Designing an antibody against HicB from Desulfovibrionaceae

How can a binder cover a surface that is both oily and charged? Oily side chains readily give up their surrounding water, while charged ones need a polar partner in exchange. This site on the HicB protein from Desulfovibrionaceae mixes both kinds.

The target sequence is: MNIMKYKDFIGEFEYDAEGRCFHGRVVNIRDTVTFEGASVPELEQALADSVEDYLEFCRDLGREPDKPFSGKFNIRLTPQNHRLVATAAKAVGKSLNAFASEALEREARALLG

The binder is an antibody Fv with a heavy chain (HC) and a light chain (LC), and it starts as: VH: EVQLVESGGGLVQPGGSLRLSCAASEFTISDYPMSWVRQAPGKGLEWVSVIDTDGSTQYADSVKGRFTISRDSSKNTLYLQMNSLRAEDTAVYYCARIEFPGHFAYWGQGTLVTVSS VL: DIQMTQPPSPLFASVGDRVTITCRASQSISNKLAWYQQKPGKAPKLLIYKASTLQSGVPSRFSGSGSETEFTLTISSLQPDDFATYYCQQTKRLPYTFGQGTKVEIK

Backbone model:
Amino acid sequence: MNIMKYKDFIGEFEYDAEGRCFHGRVVNIRDTVTFEGASVPELEQALADSVEDYLEFCRDLGREPDKPFSGKFNIRLTPQNHRLVATAAKAVGKSLNAFASEALEREARALLG
Amino acid sequence: EVQLVESGGGLVQPGGSLRLSCAASEFTISDYPMSWVRQAPGKGLEWVSVIDTDGSTQYADSVKGRFTISRDSSKNTLYLQMNSLRAEDTAVYYCARIEFPGHFAYWGQGTLVTVSS
Amino acid sequence: DIQMTQPPSPLFASVGDRVTITCRASQSISNKLAWYQQKPGKAPKLLIYKASTLQSGVPSRFSGSGSETEFTLTISSLQPDDFATYYCQQTKRLPYTFGQGTKVEIK
Repeated sequence: MNIMKYKDFIGEFEYDAEGRCFHGRVVNIRDTVTFEGASVPELEQALADSVEDYLEFCRDLGREPDKPFSGKFNIRLTPQNHRLVATAAKAVGKSLNAFASEALEREARALLG
Repeated sequence: EVQLVESGGGLVQPGGSLRLSCAASEFTISDYPMSWVRQAPGKGLEWVSVIDTDGSTQYADSVKGRFTISRDSSKNTLYLQMNSLRAEDTAVYYCARIEFPGHFAYWGQGTLVTVSS
Repeated sequence: DIQMTQPPSPLFASVGDRVTITCRASQSISNKLAWYQQKPGKAPKLLIYKASTLQSGVPSRFSGSGSETEFTLTISSLQPDDFATYYCQQTKRLPYTFGQGTKVEIK
């Protein structure tokens, strides 16, 4: 797995045989931040430079940088649907969180392909 | 595909007001910094204003105090309220989405504002 | 403010020519430079960002180079579709500023 980190940002990269260089993207934010290098040391510097450029961009616009997803969020259900989901989870031997997590992932994948 | 469609341009007298709209599709307008960029007839491009995802705004000095950028997330629409219009505000006004590191990958087709006595 | 300068205009060329358009910044902007193509009656189209990164869907005959204060857009073999006006933009900080444009015209 070809990853490197700078601050809280995770870069994923791969070698481009045609271009004989590495290409990378920060993968834990929605904004598109890319970096490139001919060697691992150059690629590490490029990641740092691109992240610092991204942070400066955010400061100039007065916006917060995209935050890494934590994997946690809250949902609000009607009491009836809460009971329905909890009952379904128990019926298949899963915790409420495990059941809901798998269902959300399945629906997201079906929509996004 | 991302689309931006401007409307609301027209002929207006100096000192008048006009409100431009930009309807966005295939993305949620409040998820990106959005900008107005204008081009006077036969001239180059001039950045006018930006509204960031947190709702903060910035303006070019030439329009500060006269123009107000805003958005309505329920209609997925960006606005530019232009007050105290001057002849030098005559331009095609483009709606554009800002991409890191500050370039404009998506533009509308523009709407013409003519300020003439 | 960072001023962007594009001399000279217009630039006359023929189909098949290698065309080079320059852009200068009044202060260092690192690689924070974008190039746009604009045809009459149409919105600008992004060609290149970060000085040398080609936007998706842009033909590979377009390339960008340079850093700091001097930048170049190159069209390796001019096609009929490439007669247009080209703008550079610094993307380093607000206010974003554009060059005056370089019009590529048929010779």

Numbering is sequential along each chain, and residues without HC or LC belong to the target. All structures and binding outcomes here are computed, not measured.

A target helix displays the acids D49, D53, E56 and D60 alongside Y54, F57 and L61. Nearby are a strand, V33 to E36, and loops carrying R30, D31, T32, R63 and D66. Each mutant is built on the current lead, initially the starting design, and compared with it.

Which word fits the predicted binding of HC I98R, stronger or weaker? Weaker. HC I98, in CDR-H3, rests against the ring of F57. The mutant has no reliably modelled pose, so its contacts are unknown, but trading a compact hydrocarbon for a long, charged side chain probably spoils that oily fit.

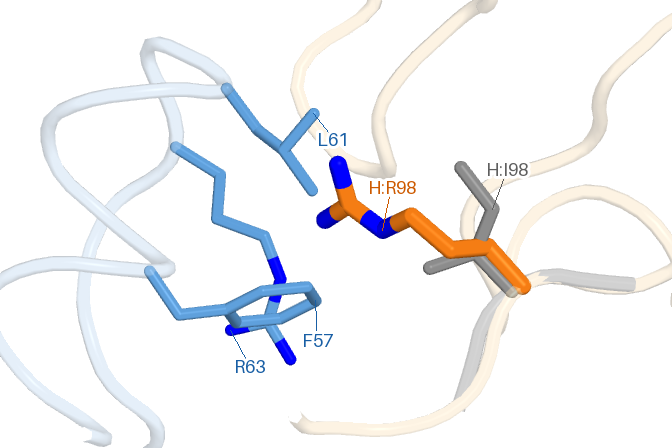
HC I98R is laid onto the earlier pose near F57, L61 and R63, with the old side chain gray, the new one orange and target residues blue. Dashes in these pictures mark polar contacts in a single prediction; the text follows the consensus of the predictions, so the two can differ.

If LC K92G is the only change, does predicted binding stay the same? No, it decreases. LC K92, in CDR-L3, forms a salt bridge, a pairing of opposite charges, with E56. Glycine has no side chain to offer and may also loosen the loop. Either could contribute, though the mutant's placement is uncertain.

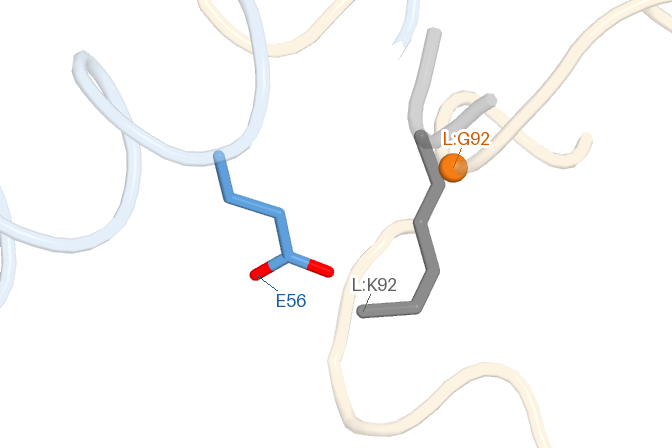
LC K92G is shown with E56.

Where does LC K32I stand in predicted binding? Behind the current lead. LC K32, in CDR-L1, lies against D53 and pairs with its charge. No dependable pose emerges for isoleucine, which can supply bulk but no charge, so the lost pairing is the likely cost.

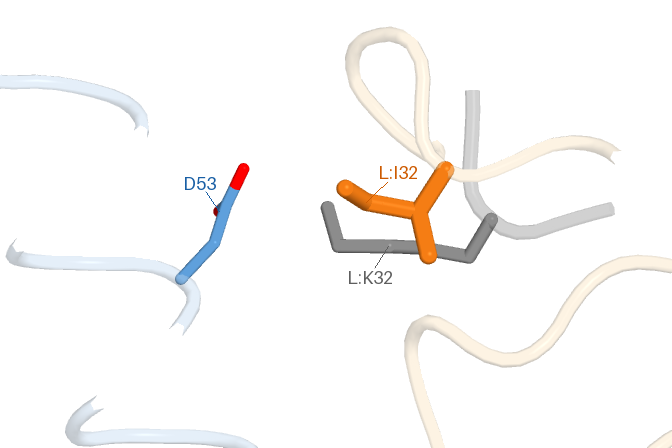
LC K32I is shown with D53.

Is the target predicted to be held less tightly after LC Y96F? Yes, less tightly. LC Y96, in CDR-L3, only grazes F57 and L61, and the swap removes just its hydroxyl. Those faint contacts do not explain the drop, and the mutant's pose is unresolved. A polar tip may be useful here.

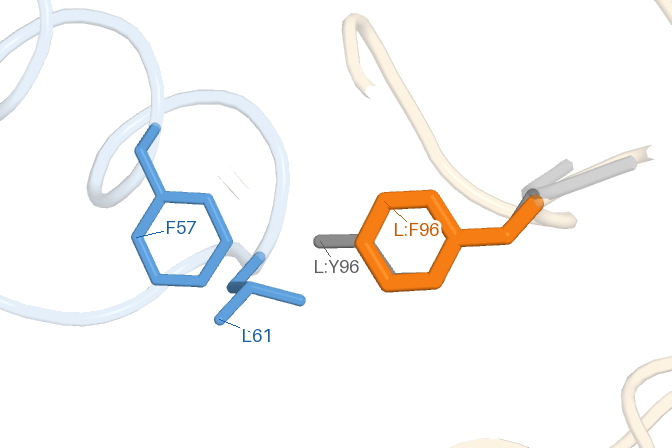
LC Y96F is shown with F57 and L61.

Does HC G102D/LC R93D make the binder less effective in the prediction? Yes, less effective. HC G102, in CDR-H3, skims F57, and LC R93, in CDR-L3, skims D60. Adding acids near an acidic helix plausibly causes repulsion, but with two swaps and no trustworthy pose, neither can be singled out.

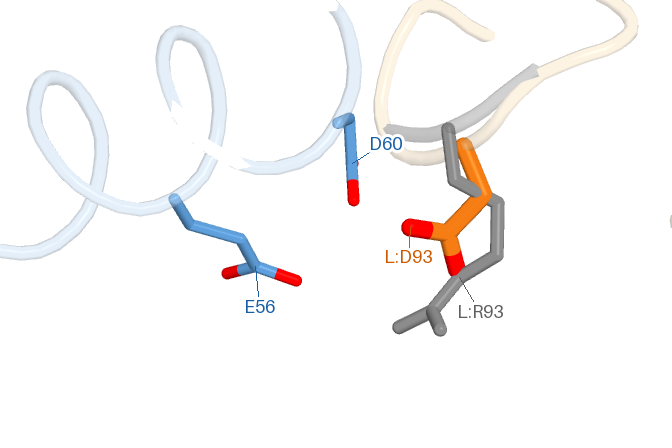
LC R93D is laid onto the earlier pose near E56 and D60.

Does HC I98K raise predicted binding? It doesn't; it lowers it. Lysine replaces the isoleucine touching F57 and, like arginine, leaves the complex without a convincing model. Together, these mutants suggest that a positive charge is a poor substitute for this hydrophobic contact.

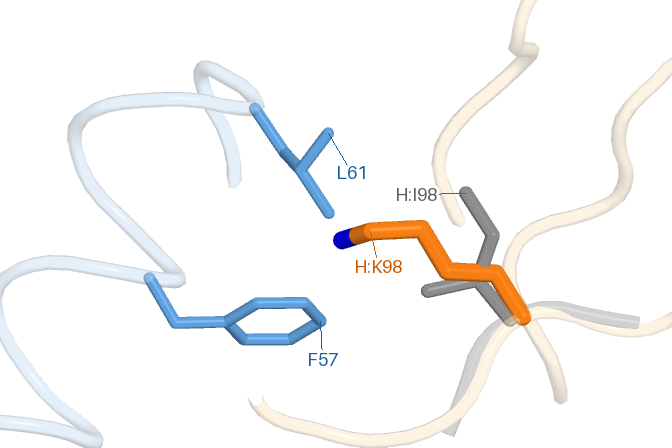
HC I98K is laid onto the earlier pose near F57 and L61.

Is HC T53S/LC Y96R predicted to bind more strongly or more weakly? More strongly, and both swaps enter the current lead. At HC 53, in CDR-H2, serine brushes R63 much as threonine does. LC R96 replaces faint contacts with F57 and L61 with a salt bridge to D60. Meanwhile, LC K50 loses a hydrogen bond to T34, and LC L94 loses its contact with L61. The new charge pair is a plausible explanation, but neither swap is tested alone.

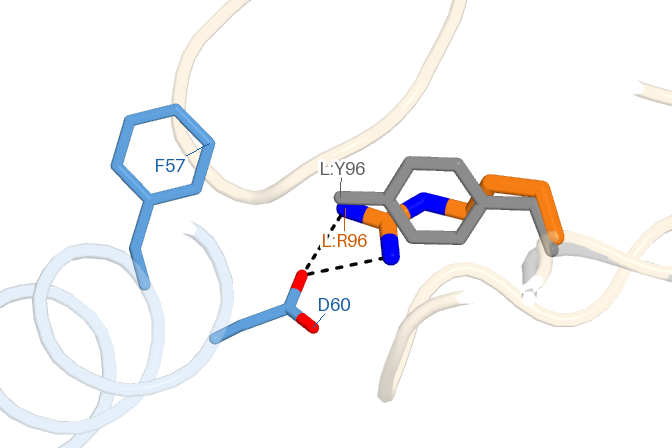
LC Y96R is shown with F57 and D60, with the old binder laid onto the new pose.

With HC D54R as the only difference, is predicted binding unchanged? No, it increases, and the swap is carried forward. HC D54, in CDR-H2, hardly reaches G62 and R63. Arginine forms a salt bridge with D66 and lies against R63, despite their like charges.

The pose shifts too. HC D31 and HC Y32 engage T32, and HC V50 meets F57, while HC P33 and HC S56 give up contacts with L61 and HC D52 no longer nestles against R63. The gain may reflect both the new charge pair and this repositioning.

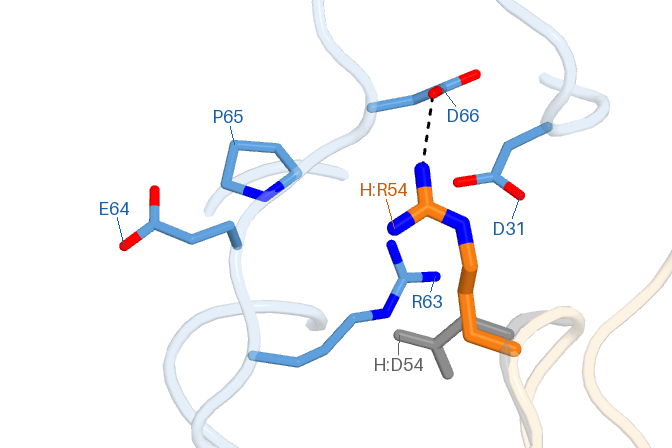
HC D54R is shown with D31, R63 and D66, with the old binder laid onto the new pose.

How does LC R93W compare in predicted binding? It falls far behind. In the current lead, LC R93 now lies against E56 and D60 and forms salt bridges with them, whereas tryptophan scarcely reaches either. The bridges from LC K50 to D49 and LC K92 to E56 also disappear, although HC D52 settles back against R63. A bulky neutral ring seems unable to sustain this network of charges.

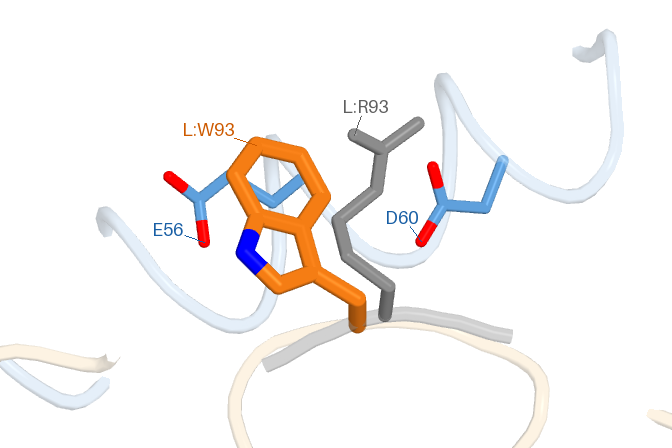
LC R93W is shown with E56 and D60.

Does HC P101K loosen the predicted grip on the target? No, it is about equally tight, and the current lead stays. HC P101, in CDR-H3, rests on D53, while lysine hydrogen-bonds to the backbone and side chain of T34. HC S56, HC Q58 and HC F100 gain contacts with R63, L61 and D31, respectively. However, HC P33 and HC V50 leave F57, and HC D31 loses its backbone hydrogen bond to T32. The gains and losses appear to cancel.

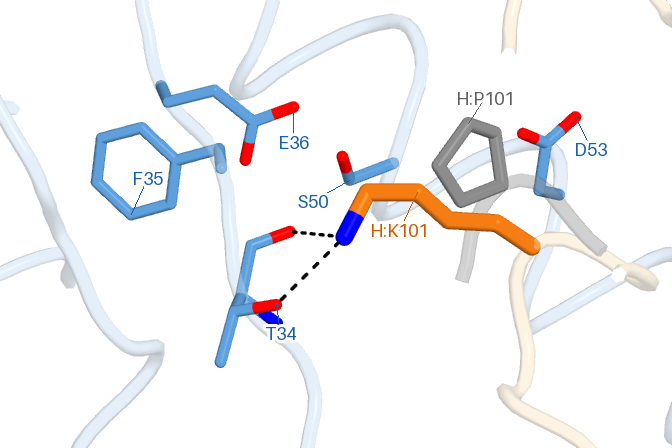
HC P101K is shown with T34, E36 and D53.

Is LC L94P expected to be a less effective binder? Yes, far less effective. In the current lead, LC L94 in CDR-L3 fits against F57, D60 and L61, and its backbone hydrogen-bonds to D60. Proline is shorter, restricts the backbone and lacks an amide hydrogen to donate. It could disrupt both kinds of contact, although no reliable pose shows how.

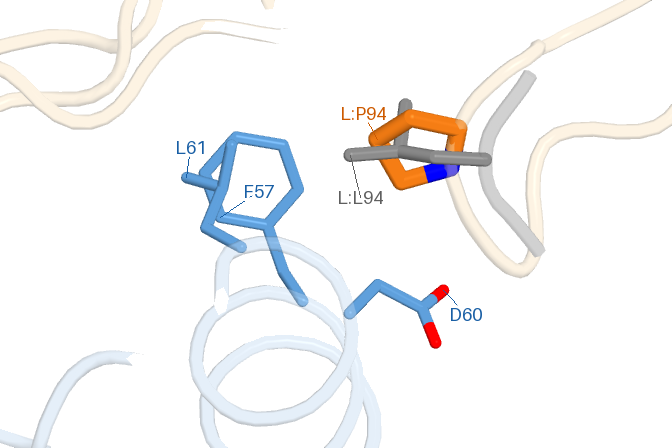
LC L94P is laid onto the earlier pose near F57, D60 and L61.

Does LC K92R improve predicted binding? It doesn't; binding is about flat, so lysine stays. Arginine makes the same salt bridge with E56. Set beside the glycine mutant, this suggests that a long, positive side chain matters more than the shape of its tip.

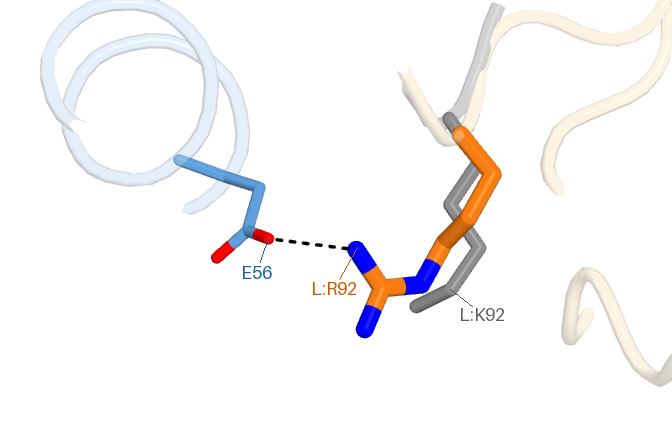
LC K92R is shown with E56.

For HC P101Y, is predicted binding stronger or weaker? Stronger, and this mutant becomes the current lead. Where proline rests on D53, tyrosine spreads across T32, V33, D53, Y54 and F57 and hydrogen-bonds to the backbone of T32. HC F100 gains contacts with T34 and E36, and HC S56 with R63. In exchange, HC Y32 leaves T32, and HC V50 and HC D52 leave F57. Lysine also finds hydrogen bonds from this position without a net gain, so the ring's broad fit between strand and helix probably makes the difference.

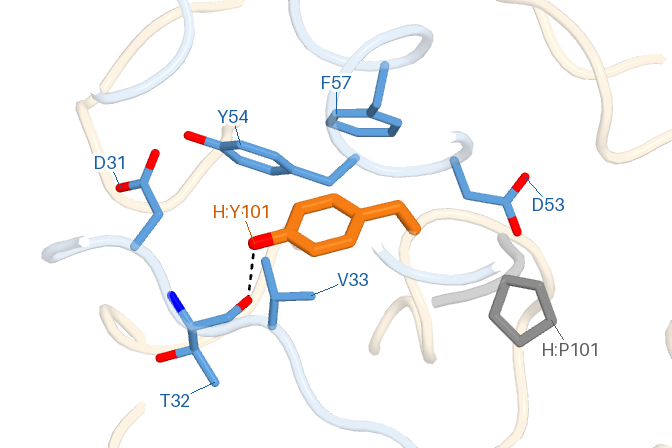
HC P101Y is shown with T32, V33, D53, Y54 and F57, with the old binder laid onto the new pose.

Would HC D52E/R54H leave predicted binding the same? No, it decreases sharply. In CDR-H2, HC D52 touches L61 and pairs with R63, while HC R54, close to R30 and R63, now bridges to D31 and D66. Glutamate keeps the acid but lengthens it, and histidine is shorter than arginine and mostly neutral. Either could upset these pairings; the mutant has no dependable pose, and the effects cannot be separated.

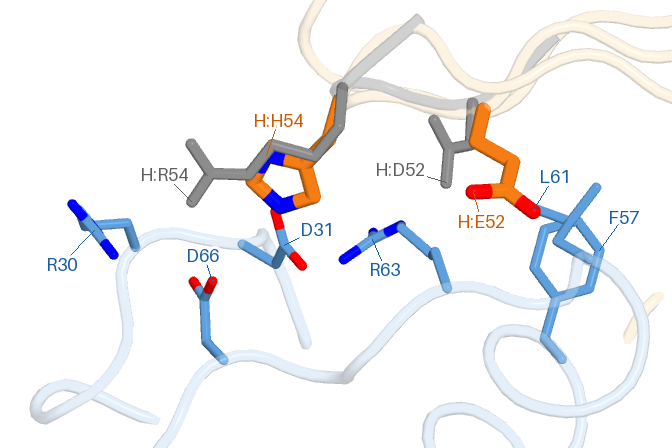
HC D52E/R54H is laid onto the earlier pose near R30, D31, L61, R63 and D66.

Where does HC D52V fall in predicted binding? Far behind the current lead. Valine is close to aspartate in size and might suit L61, but it cannot pair with R63. Although the mutant's placement is uncertain, the result suggests that the negative charge is important here.

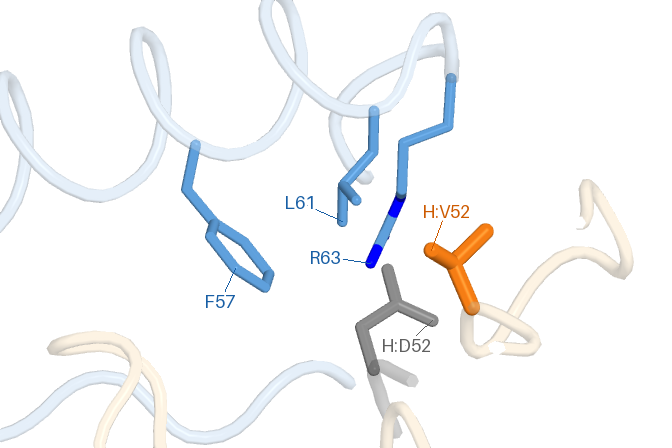
HC D52V is shown with F57, L61 and R63.

Is the target expected to be bound less tightly after HC I98M/LC L94W? Yes, much less tightly. HC I98 touches F57, and LC L94 touches F57, D60 and L61. Both replacements are hydrophobic, but methionine is more flexible and tryptophan much larger. Crowding is possible, though without a credible pose or separate mutants the cause remains open.

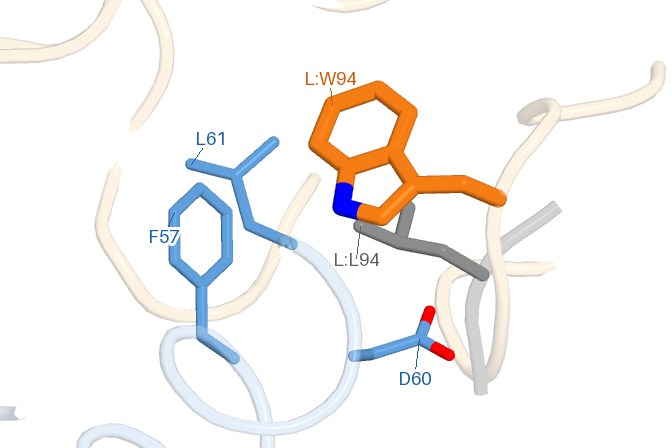
LC L94W is shown with F57, D60 and L61.

The best design overall carries HC T53S/D54R/P101Y and LC Y96R. It is predicted to bind far better than the start, and its modelled interface is moderately confident.

Its sequence is: VH: EVQLVESGGGLVQPGGSLRLSCAASEFTISDYPMSWVRQAPGKGLEWVSVIDSRGSTQYADSVKGRFTISRDSSKNTLYLQMNSLRAEDTAVYYCARIEFYGHFAYWGQGTLVTVSS VL: DIQMTQPPSPLFASVGDRVTITCRASQSISNKLAWYQQKPGKAPKLLIYKASTLQSGVPSRFSGSGSETEFTLTISSLQPDDFATYYCQQTKRLPRTFGQGTKVEIK

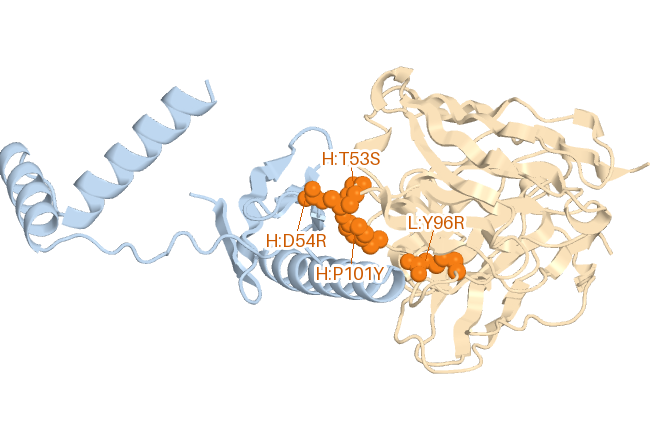
The whole final complex shows the target in pale blue, the binder in pale orange and the side chains that differ from the start as orange spheres.

What, then, does this target want? Along the acidic helix, the predictions favor long, positive side chains: LC K32 and LC K50 for D49 and D53, lysine or arginine at LC 92 for E56, and LC R93 for D60. LC R96 and HC S53 are favored only as a pair. In the final model, HC S53 hydrogen-bonds to D31, while the bridge from LC R96 to D60 is no longer evident.

Around F57 and L61, the predictions favor keeping the medium-sized hydrophobic side chains of HC I98 and LC L94. Between strand and helix, they favor tyrosine at HC 101, with its broad ring and hydrogen bond, beside HC F100 on the strand. The target's loops call for both charges, with HC D52 facing R63 and HC R54 reaching D31 and D66.

The predictions argue against removing the charge at LC 32, LC 92, LC 93 or HC 52, placing a positive charge at HC 98, or putting proline at LC 94 or phenylalanine at LC 96. With less certainty, because those swaps come in pairs, they also discourage adding acids near the helix and reshaping the side chains that already fit around F57 and R63.